# Antibody edits against a Paenibacillaceae carrier domain-containing protein

The target is a carrier domain-containing protein from Paenibacillaceae: MIQLTKEQEIMGFLRKTIANLTENPALEQELEDDQLIQQAGMDSVRIIKLIVEIELNYEIAFDDDELLTENFATLKVIGEQINQKLGVSL

The starting antibody Fv, numbered sequentially along each chain (H: heavy, L: light, target residues unprefixed): VH: EVQLVESGGGLVQPGGSLRLSCAASGFTYGRQGVHWVRQAPGKGLEWVAYINHKGDKIYYADSVKGRFTISADTSKNTAYLQMNSLRAEDTAVYYCARAKEIVYEGLIIPSPARYWGQGTLVTVSS VL: DIQMTQSPSSLSASVGDRVTITCRASQSISNDLAWYQQKPGKAPKLLIYSANMLYSGVPSRFSGSRSGTDFTLTISSLQPEDFATYYCQQYLIFPVTFGQGTKVEIK

The two are predicted to dock like this:
């Protein structure tokens, strides 16, 4: 129950953040969970900003070896990265 | 928990020098750039200087260029602000603040200042 | 340099009031705008980043918005702990710059 609510909150945060970073409000609802975010306008600079916002919002830190393109490719994968960091903290 | 502690403030005469330190303690959240931000009594915040994690990107406010030098010692997790040729208008509380530095595909960009120290007072008065 | 013009410089409000503070950038800064809260004798605390993103642990009564180069911090229902000074800051380019601050006082 709490884990399902947490996952919904994480996905909502990611959608809002990507919509803001790309200046494309429609992406908040239209971005698919398994869609490559680079194809939706998330270039390397915007991905850096997303990583910073994740770290600020959830008070977590990614190690340098976790900052790989594949780890930030889709909402689903990014959500899994966040859950792993939060689960270790819990 | 990350905490930033500034030290080295005090009373100094015009033309004098002080060296401020900003030590981080607690968990380290990867690479961080360091800002110095000052606040004169009853006034707003004024950015002073920045040094990135590697120490190869350094920026100063025009008001302090040539007089202040920012540096860092990563082995001590400490940043410094060497303040020379001090003037009355340099009187302020000096804060250090840290912003996360992400290196992704060779790129570094500015980010918000997440961690702040409680400040150290510098008074420049004859 | 990018100048940040904040208004008003001070305001008086009662608990429960809706408070709006504005900040205007002298040029486009995209969404690279933060809001900080500072209480007397304390360091600033981050409230809002990326113009409209609420920092972790900040109450939901705080919100941010952007219209072009105009940015707004809104407190929907002012609480006793919200009496403080608020600063906007652009972080697009160095030198990073602050607005002059808005002091929110009890009426």
């Amino acid at each position: 129950m709490i884990q399902l609510t947490k996952e919904q909150e994480i996905m909502g945060f990611l959608r809002k953040t990507i919509a803001n970073l790309t200046e494309n409000p429609a992406l908040e609802q239209e971005l698919e969970d398994d869609q490559l975010i680079q194809q939706a306008g998330m270039d390397s600079v915007r991905i850096i900003k997303l990583i910073v916002e994740i770290e600020l919002n959830y008070e977590i830190a990614f190690d340098d070896d976790e900052l790989l393109t594949e780890n930030f490719a889709t909402l689903k994968v990014i959500g899994e990265q966040i859950n792993q960091k939060l689960g270790v903290s819990l | 928990e990350v905490q930033l502690v500034e030290s080295g403030g005090g009373l100094v005469q015009p033309g004098g020098s002080l060296r401020l330190s900003c030590a981080a303690s607690g968990f380290t959240y990867g690479r961080q750039g360091v800002h110095w931000v000052r606040q004169a009594p009853g006034k707003g915040l004024e950015w002073v200087a920045y040094i990135n994690h590697k120490g190869d990107k350094i920026y100063y406010a025009d008001s302090v260029k040539g007089r202040f030098t920012i540096s860092a010692d990563t082995s001590k997790n400490t940043a410094y602000l060497q303040m020379n040729s001090l003037r009355a208008e340099d009187t302020a509380v000096y804060y250090c603040a840290r912003a996360k530095e992400i290196v992704y595909e060779g790129l570094i960009i500015p980010s918000p200042a997440r961690y702040w120290g409680q400040g150290t007072l510098v008074t420049v008065s004859s | 340099d990018i100048q940040m013009t904040q208004s008003p410089s001070s305001l008086s409000a009662s608990v429960g009031d809706r408070v709006t503070i504005t900040c205007r950038a002298s040029q486009s800064i995209s969404n690279d705008l933060a809001w900080y809260q500072q209480k007397p004798g304390k360091a600033p605390k981050l409230l809002i980043y990326s113009a409209n993103m609420l920092y972790s642990g900040v109450p939901s009564r705080f919100s941010g918005s952007r219209s072009g180069t105009d940015f707004t911090l809104t407190i929907s229902s002012l609480q006793p702990e919200d009496f403080a000074t608020y600063y906007c800051q652009q972080y697009l380019i160095f030198p990073v710059t602050f607005g002059q601050g808005t002091k929110v006082e009890i009426k």

All structures and binding effects here are computed, and only experiments could confirm them.

## CDR-L2, the light framework and CDR-L1

We begin with L:Y55L in CDR-L2, and predicted affinity rises sharply. With tyrosine here, the antibody has no reliable placement on the target. With leucine, it settles into position, although the new side chain only brushes the target's L56 and N57. So little contact can hardly explain the gain. Perhaps the smaller residue lets its neighbours approach the target. This variant becomes the working design.

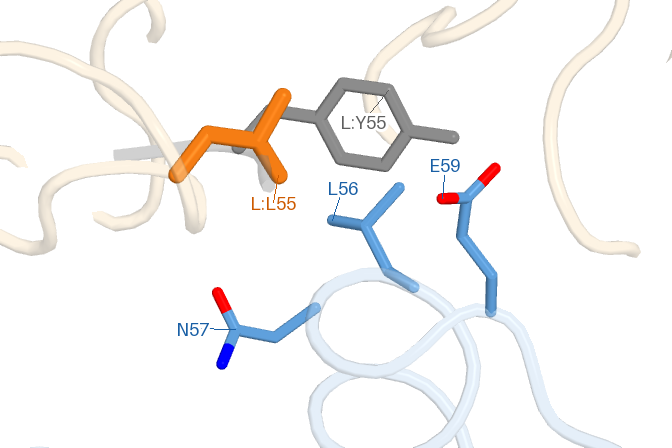
L:Y55L near the target's L56, N57 and E59, with the old side chain in gray, the new one in orange and target residues in blue. These views use one predicted model apiece and draw its polar contacts as dashes; a bond that most other predictions lack is treated as absent in the text.

With L:Y49K, in the light framework, computed binding goes down steeply. The tyrosine lies against E53 and L56 on a target helix, and with lysine the complex no longer has a dependable pose. A positive charge might seem a good partner for E53, but a thin, flexible chain probably cannot replace the ring's broad surface. We keep the tyrosine.

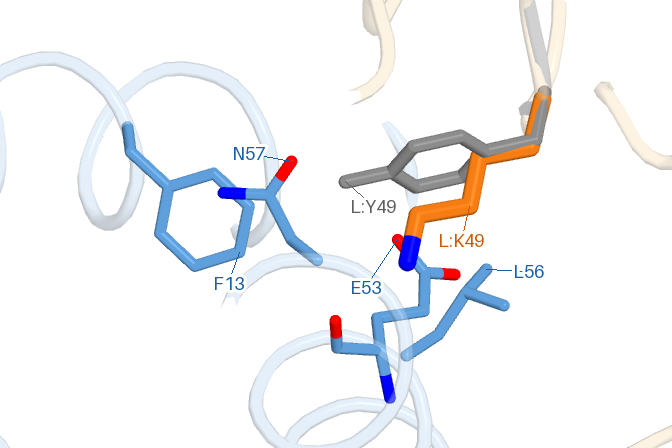
L:Y49K laid onto the earlier design's pose, with the target's F13, E53, L56 and N57.

L:D32N, in CDR-L1, is predicted to diminish binding. The aspartate forms a salt bridge with the target's K49, whereas asparagine, similar in size but neutral, only grazes it. Nearby, L:N31 gains a hydrogen bond to N20 and L:N52 stops resting against K16. The missing charge pair is the likeliest cause, and the aspartate stays.

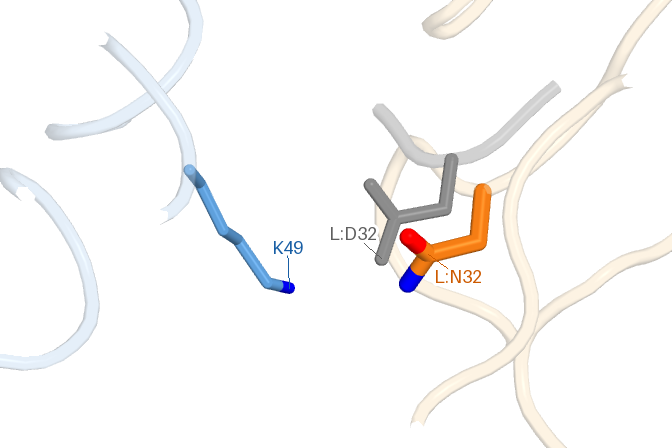
L:D32N beside the target's K49.

## CDR-H1 and CDR-H3

On the heavy chain, H:T28I leaves predicted affinity about the same. Neither threonine nor isoleucine makes a lasting contact with the target from this spot in CDR-H1, so the extra hydrophobic surface has no evident partner. The working design is unchanged.

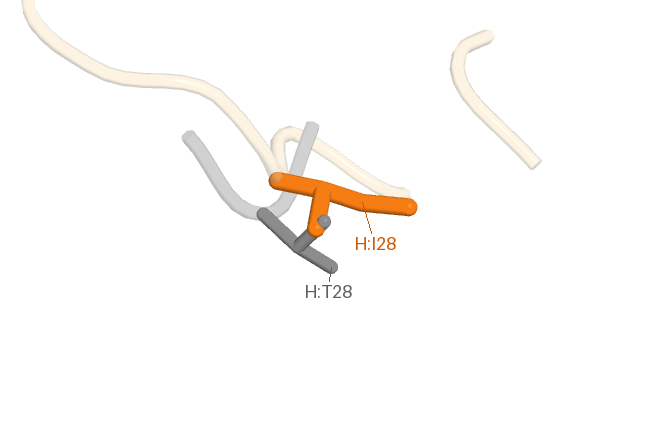
H:T28I, with no target residue close enough to be drawn.

Computed binding also holds level with H:Y104W, in CDR-H3. Tyrosine leans on the target's V45 and I48, while tryptophan retains only I48, and the contact between L:N52 and K16 drops away. This hydrophobic patch seems to accept either aromatic residue without rewarding the larger one. We stay with tyrosine.

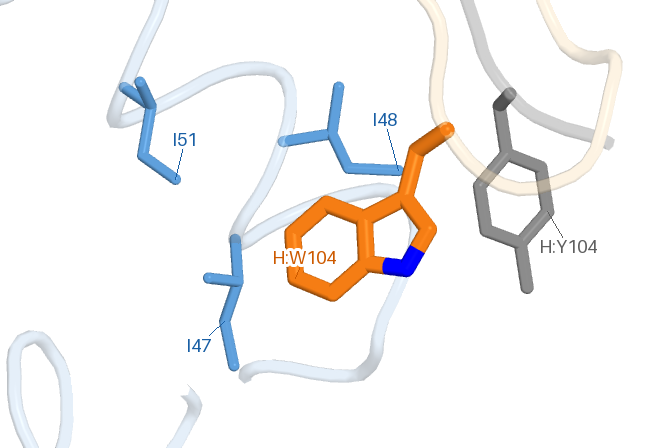
H:Y104W with the old binder laid onto the new pose, showing the target's I47, I48 and I51.

## The light-chain loops

For L:S50I, in CDR-L2, predicted affinity decreases dramatically. Serine takes part in a backbone hydrogen bond with the target's N20. Isoleucine keeps that bond and also presses against N20, L21 and E53, so the contacts alone do not explain the loss. One possibility is that a bulky, branched side chain crowds a largely polar spot better suited to a small hydroxyl. Serine remains.

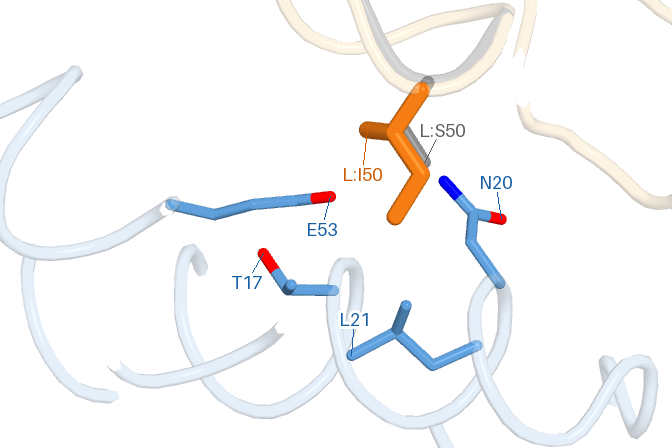
L:S50I among the target's T17, N20, L21 and E53.

Two positions along, L:N52A is predicted to boost binding. Asparagine rests against K16, shares a backbone hydrogen bond with it, and hydrogen-bonds to N20. Alanine scarcely reaches either residue, and L:S30 also loses its hydrogen bond to E23. However, the neighbouring L:M53 now lies against N20.

Why would giving up hydrogen bonds help? Exposed ones often add little, because water can supply them too, and trimming this side chain may let the methionine sit better. L:N52A joins L:Y55L in the working design.

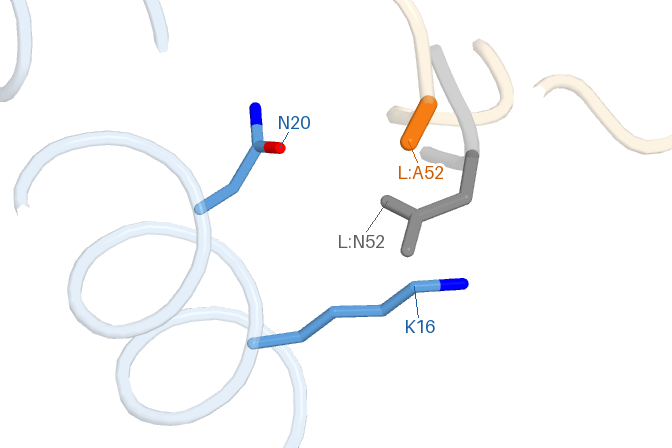
L:N52A next to the target's K16 and N20.

Back in CDR-L1, L:D32I makes predicted affinity fall a long way. The aspartate that pairs with K49 is gone, and the antibody can no longer be placed with confidence. Both replacements remove the negative charge, but asparagine is at least polar, while isoleucine offers a lysine's charged tip nothing. That difference may explain the heavier penalty. We keep L:D32.

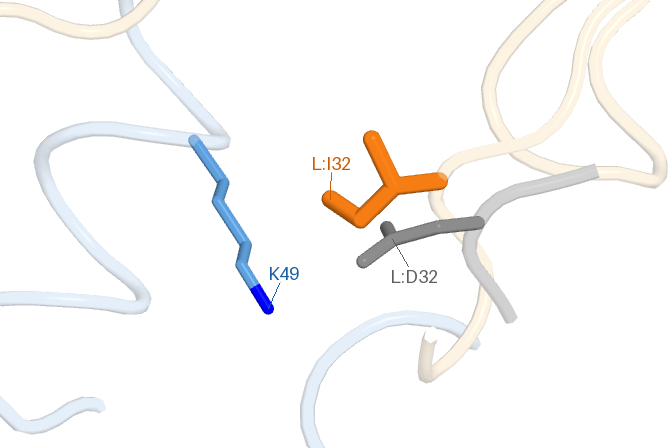
L:D32I with the target's K49.

## CDR-H1 and CDR-L2

H:G30Q, in CDR-H1, leaves computed binding essentially where it was. Glycine just skims the target's A61, and glutamine finds no steady partner. H:Y104 also slips off I48, at no clear cost. The position seems to tolerate a neutral polar side chain without profiting from it, so the edit is not carried forward.

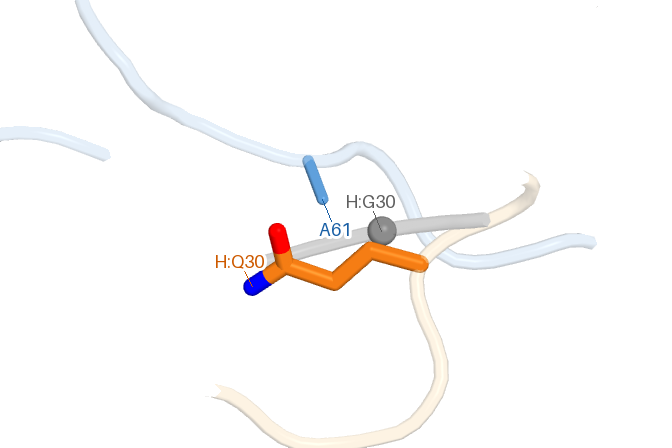
H:G30Q near the target's A61.

Now H:T28I comes up again, on a working design that includes L:N52A, and this time predicted affinity increases. The position still makes no sustained contact with the target, before or after the edit. Elsewhere, H:R31 gains a hydrogen bond to the backbone of F62, and H:I109 settles against K49.

Any benefit therefore looks indirect, perhaps a small shift in how the heavy-chain loops sit. Since the same edit was neutral earlier, the gain may depend on the background or partly reflect variation between predictions. The working design takes up H:T28I.

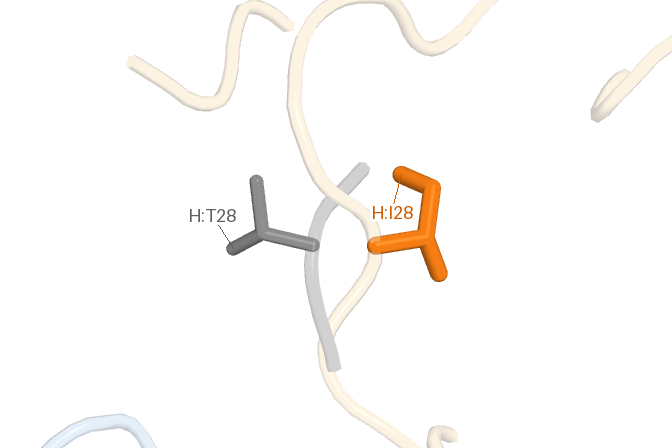
H:T28I, again with no target residue near enough to be shown.

With L:M53S, in CDR-L2, predicted affinity falls sharply. Methionine stretches along a target helix, covering F13, K16, T17 and N20. Serine gives up all of that and makes a hydrogen bond to E53 instead.

The heavy chain's contacts shift too. H:K100 gains a salt bridge with E55, and H:Y104 trades V45 for I47 and T69, while H:P112 leaves L56 and H:R31 loses its bond to F62. The long, nonpolar methionine appears to hold the whole arrangement in place, and we retain it.

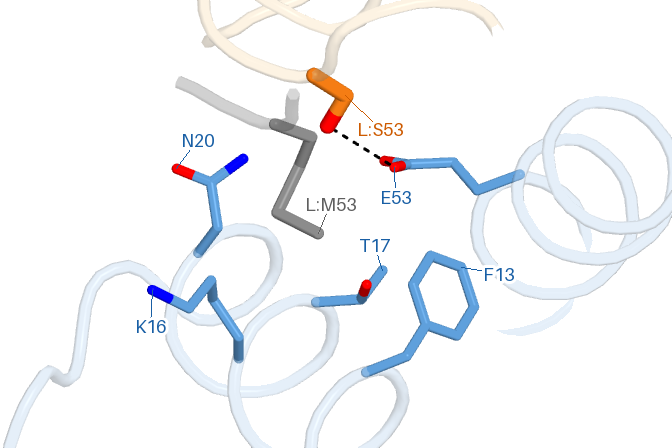
L:M53S with the target's F13, K16, T17, N20 and E53.

## The heavy-chain loops and the light framework

Next is H:G30R, and computed binding goes down. Where glycine only skims A61, arginine forms a salt bridge with D63 in a target loop. Meanwhile, in CDR-H3, H:I102 loses I51, and H:I109 loses I48 and K49. Glutamine was tolerated here, so merely having a side chain is probably not the trouble. More likely, the new charge pair draws the heavy chain away from more valuable hydrophobic contacts. Glycine stays.

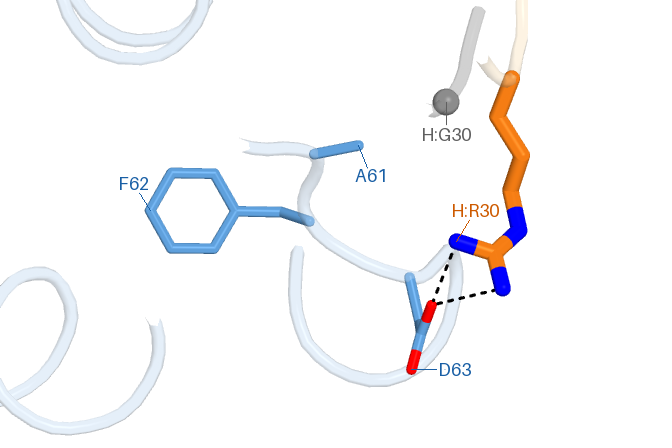
H:G30R near the target's A61, F62 and D63.

One residue further along CDR-H1, H:R31I is predicted to diminish binding severely. Arginine forms salt bridges with E55 and D64 and a hydrogen bond to the backbone of F62. Isoleucine holds on to none of them. H:K100 picks up V52 and a salt bridge with E55, but H:I102 again loses I51, and H:I109 loses I48 and K49. This acidic patch seems to call for a long, positive side chain, so the arginine is kept.

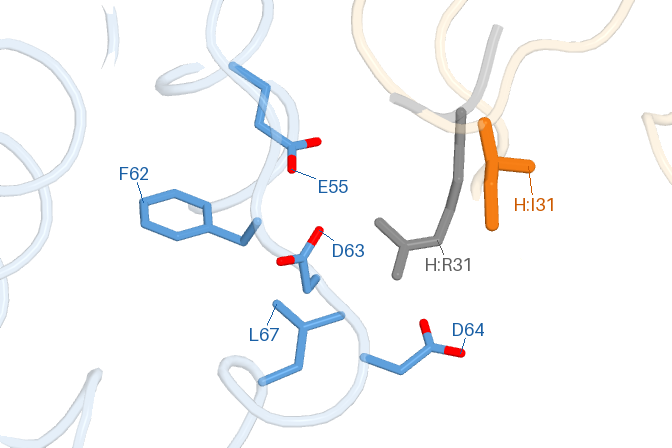
H:R31I with the target's E55, F62, D63, D64 and L67.

For H:R114K, in CDR-H3, predicted affinity decreases steeply. Lysine preserves much of what arginine does: the salt bridge with E59, contact with L56 and E59, and a hydrogen bond to the L56 backbone. It drops the bond to the N57 backbone, and H:R31 loses its bond to F62. Arginine's forked guanidinium group can engage several acceptors at once, which may matter at this helix end, although the penalty is large for so modest a change in contacts. We keep H:R114.

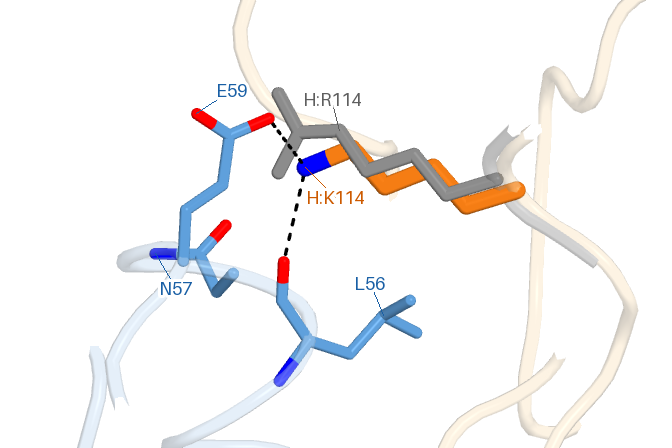
H:R114K beside the target's L56, N57 and E59.

With L:Y49R, in the framework, computed binding goes far down. Arginine stays against E53 and forms a salt bridge with it, but gives up the tyrosine's contact with L56. H:K100 gains V52 and L:S30 bonds to E23, while H:R31 loses F62, H:I102 loses I51 and H:I109 loses I48. Both lysine and arginine fare badly here, which suggests that aromatic cover over L56 is worth more than a charge facing E53. The tyrosine remains.

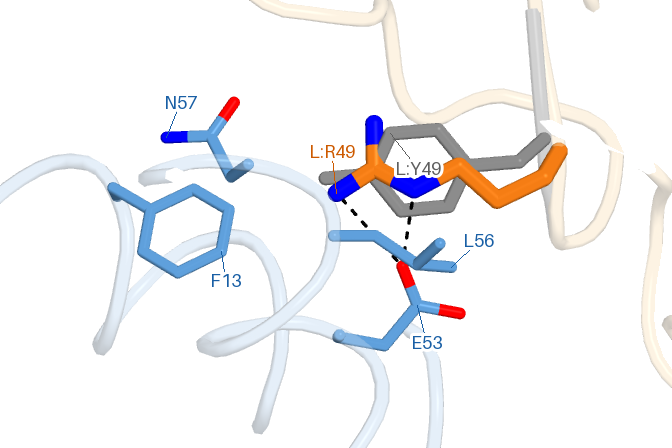
L:Y49R with the target's F13, E53, L56 and N57.

## What the target wants

The best design overall combines L:Y55L, L:N52A and H:T28I. It has a confidently modelled interface and far higher predicted affinity than the start: VH: EVQLVESGGGLVQPGGSLRLSCAASGFIYGRQGVHWVRQAPGKGLEWVAYINHKGDKIYYADSVKGRFTISADTSKNTAYLQMNSLRAEDTAVYYCARAKEIVYEGLIIPSPARYWGQGTLVTVSS VL: DIQMTQSPSSLSASVGDRVTITCRASQSISNDLAWYQQKPGKAPKLLIYSAAMLLSGVPSRFSGSRSGTDFTLTISSLQPEDFATYYCQQYLIFPVTFGQGTKVEIK

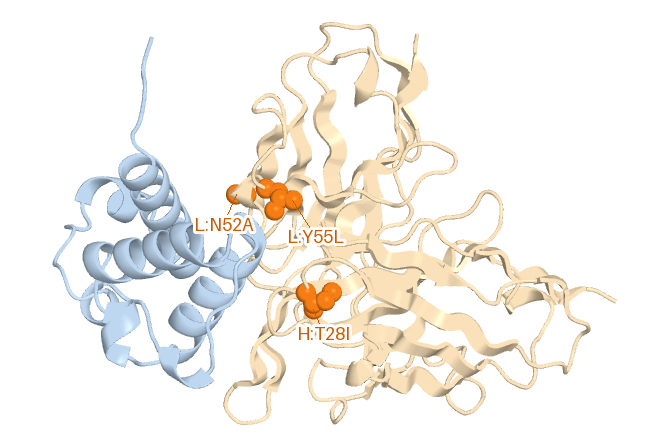
The whole final complex, with the target in pale blue, the binder in pale orange and side chains that differ from the start as orange spheres.

The predictions favor nonpolar cover over the target's helices. H:I102, H:I109 and an aromatic residue at H:104 meet the patch around I48. L:Y49, L:L46 and H:P112 surround L56, and the long L:M53 spans the surface from F13 to N20.

Around that cover, they favor particular charged partners: aspartate at L:32 for K49, arginine at H:31 for E55 and D64, and arginine at H:114 for E59 and the nearby backbone. In CDR-L2 they prefer modest size at certain spots, with serine at L:50, alanine at L:52 and leucine over tyrosine at L:55. Support for isoleucine at H:28 is less certain.

They argue against removing those charges, swapping H:R114 for lysine, shortening L:M53 to serine or adding bulk at L:50. They also disfavor new salt bridges that come at the expense of hydrophobic contact, as with arginine at H:30 or L:49.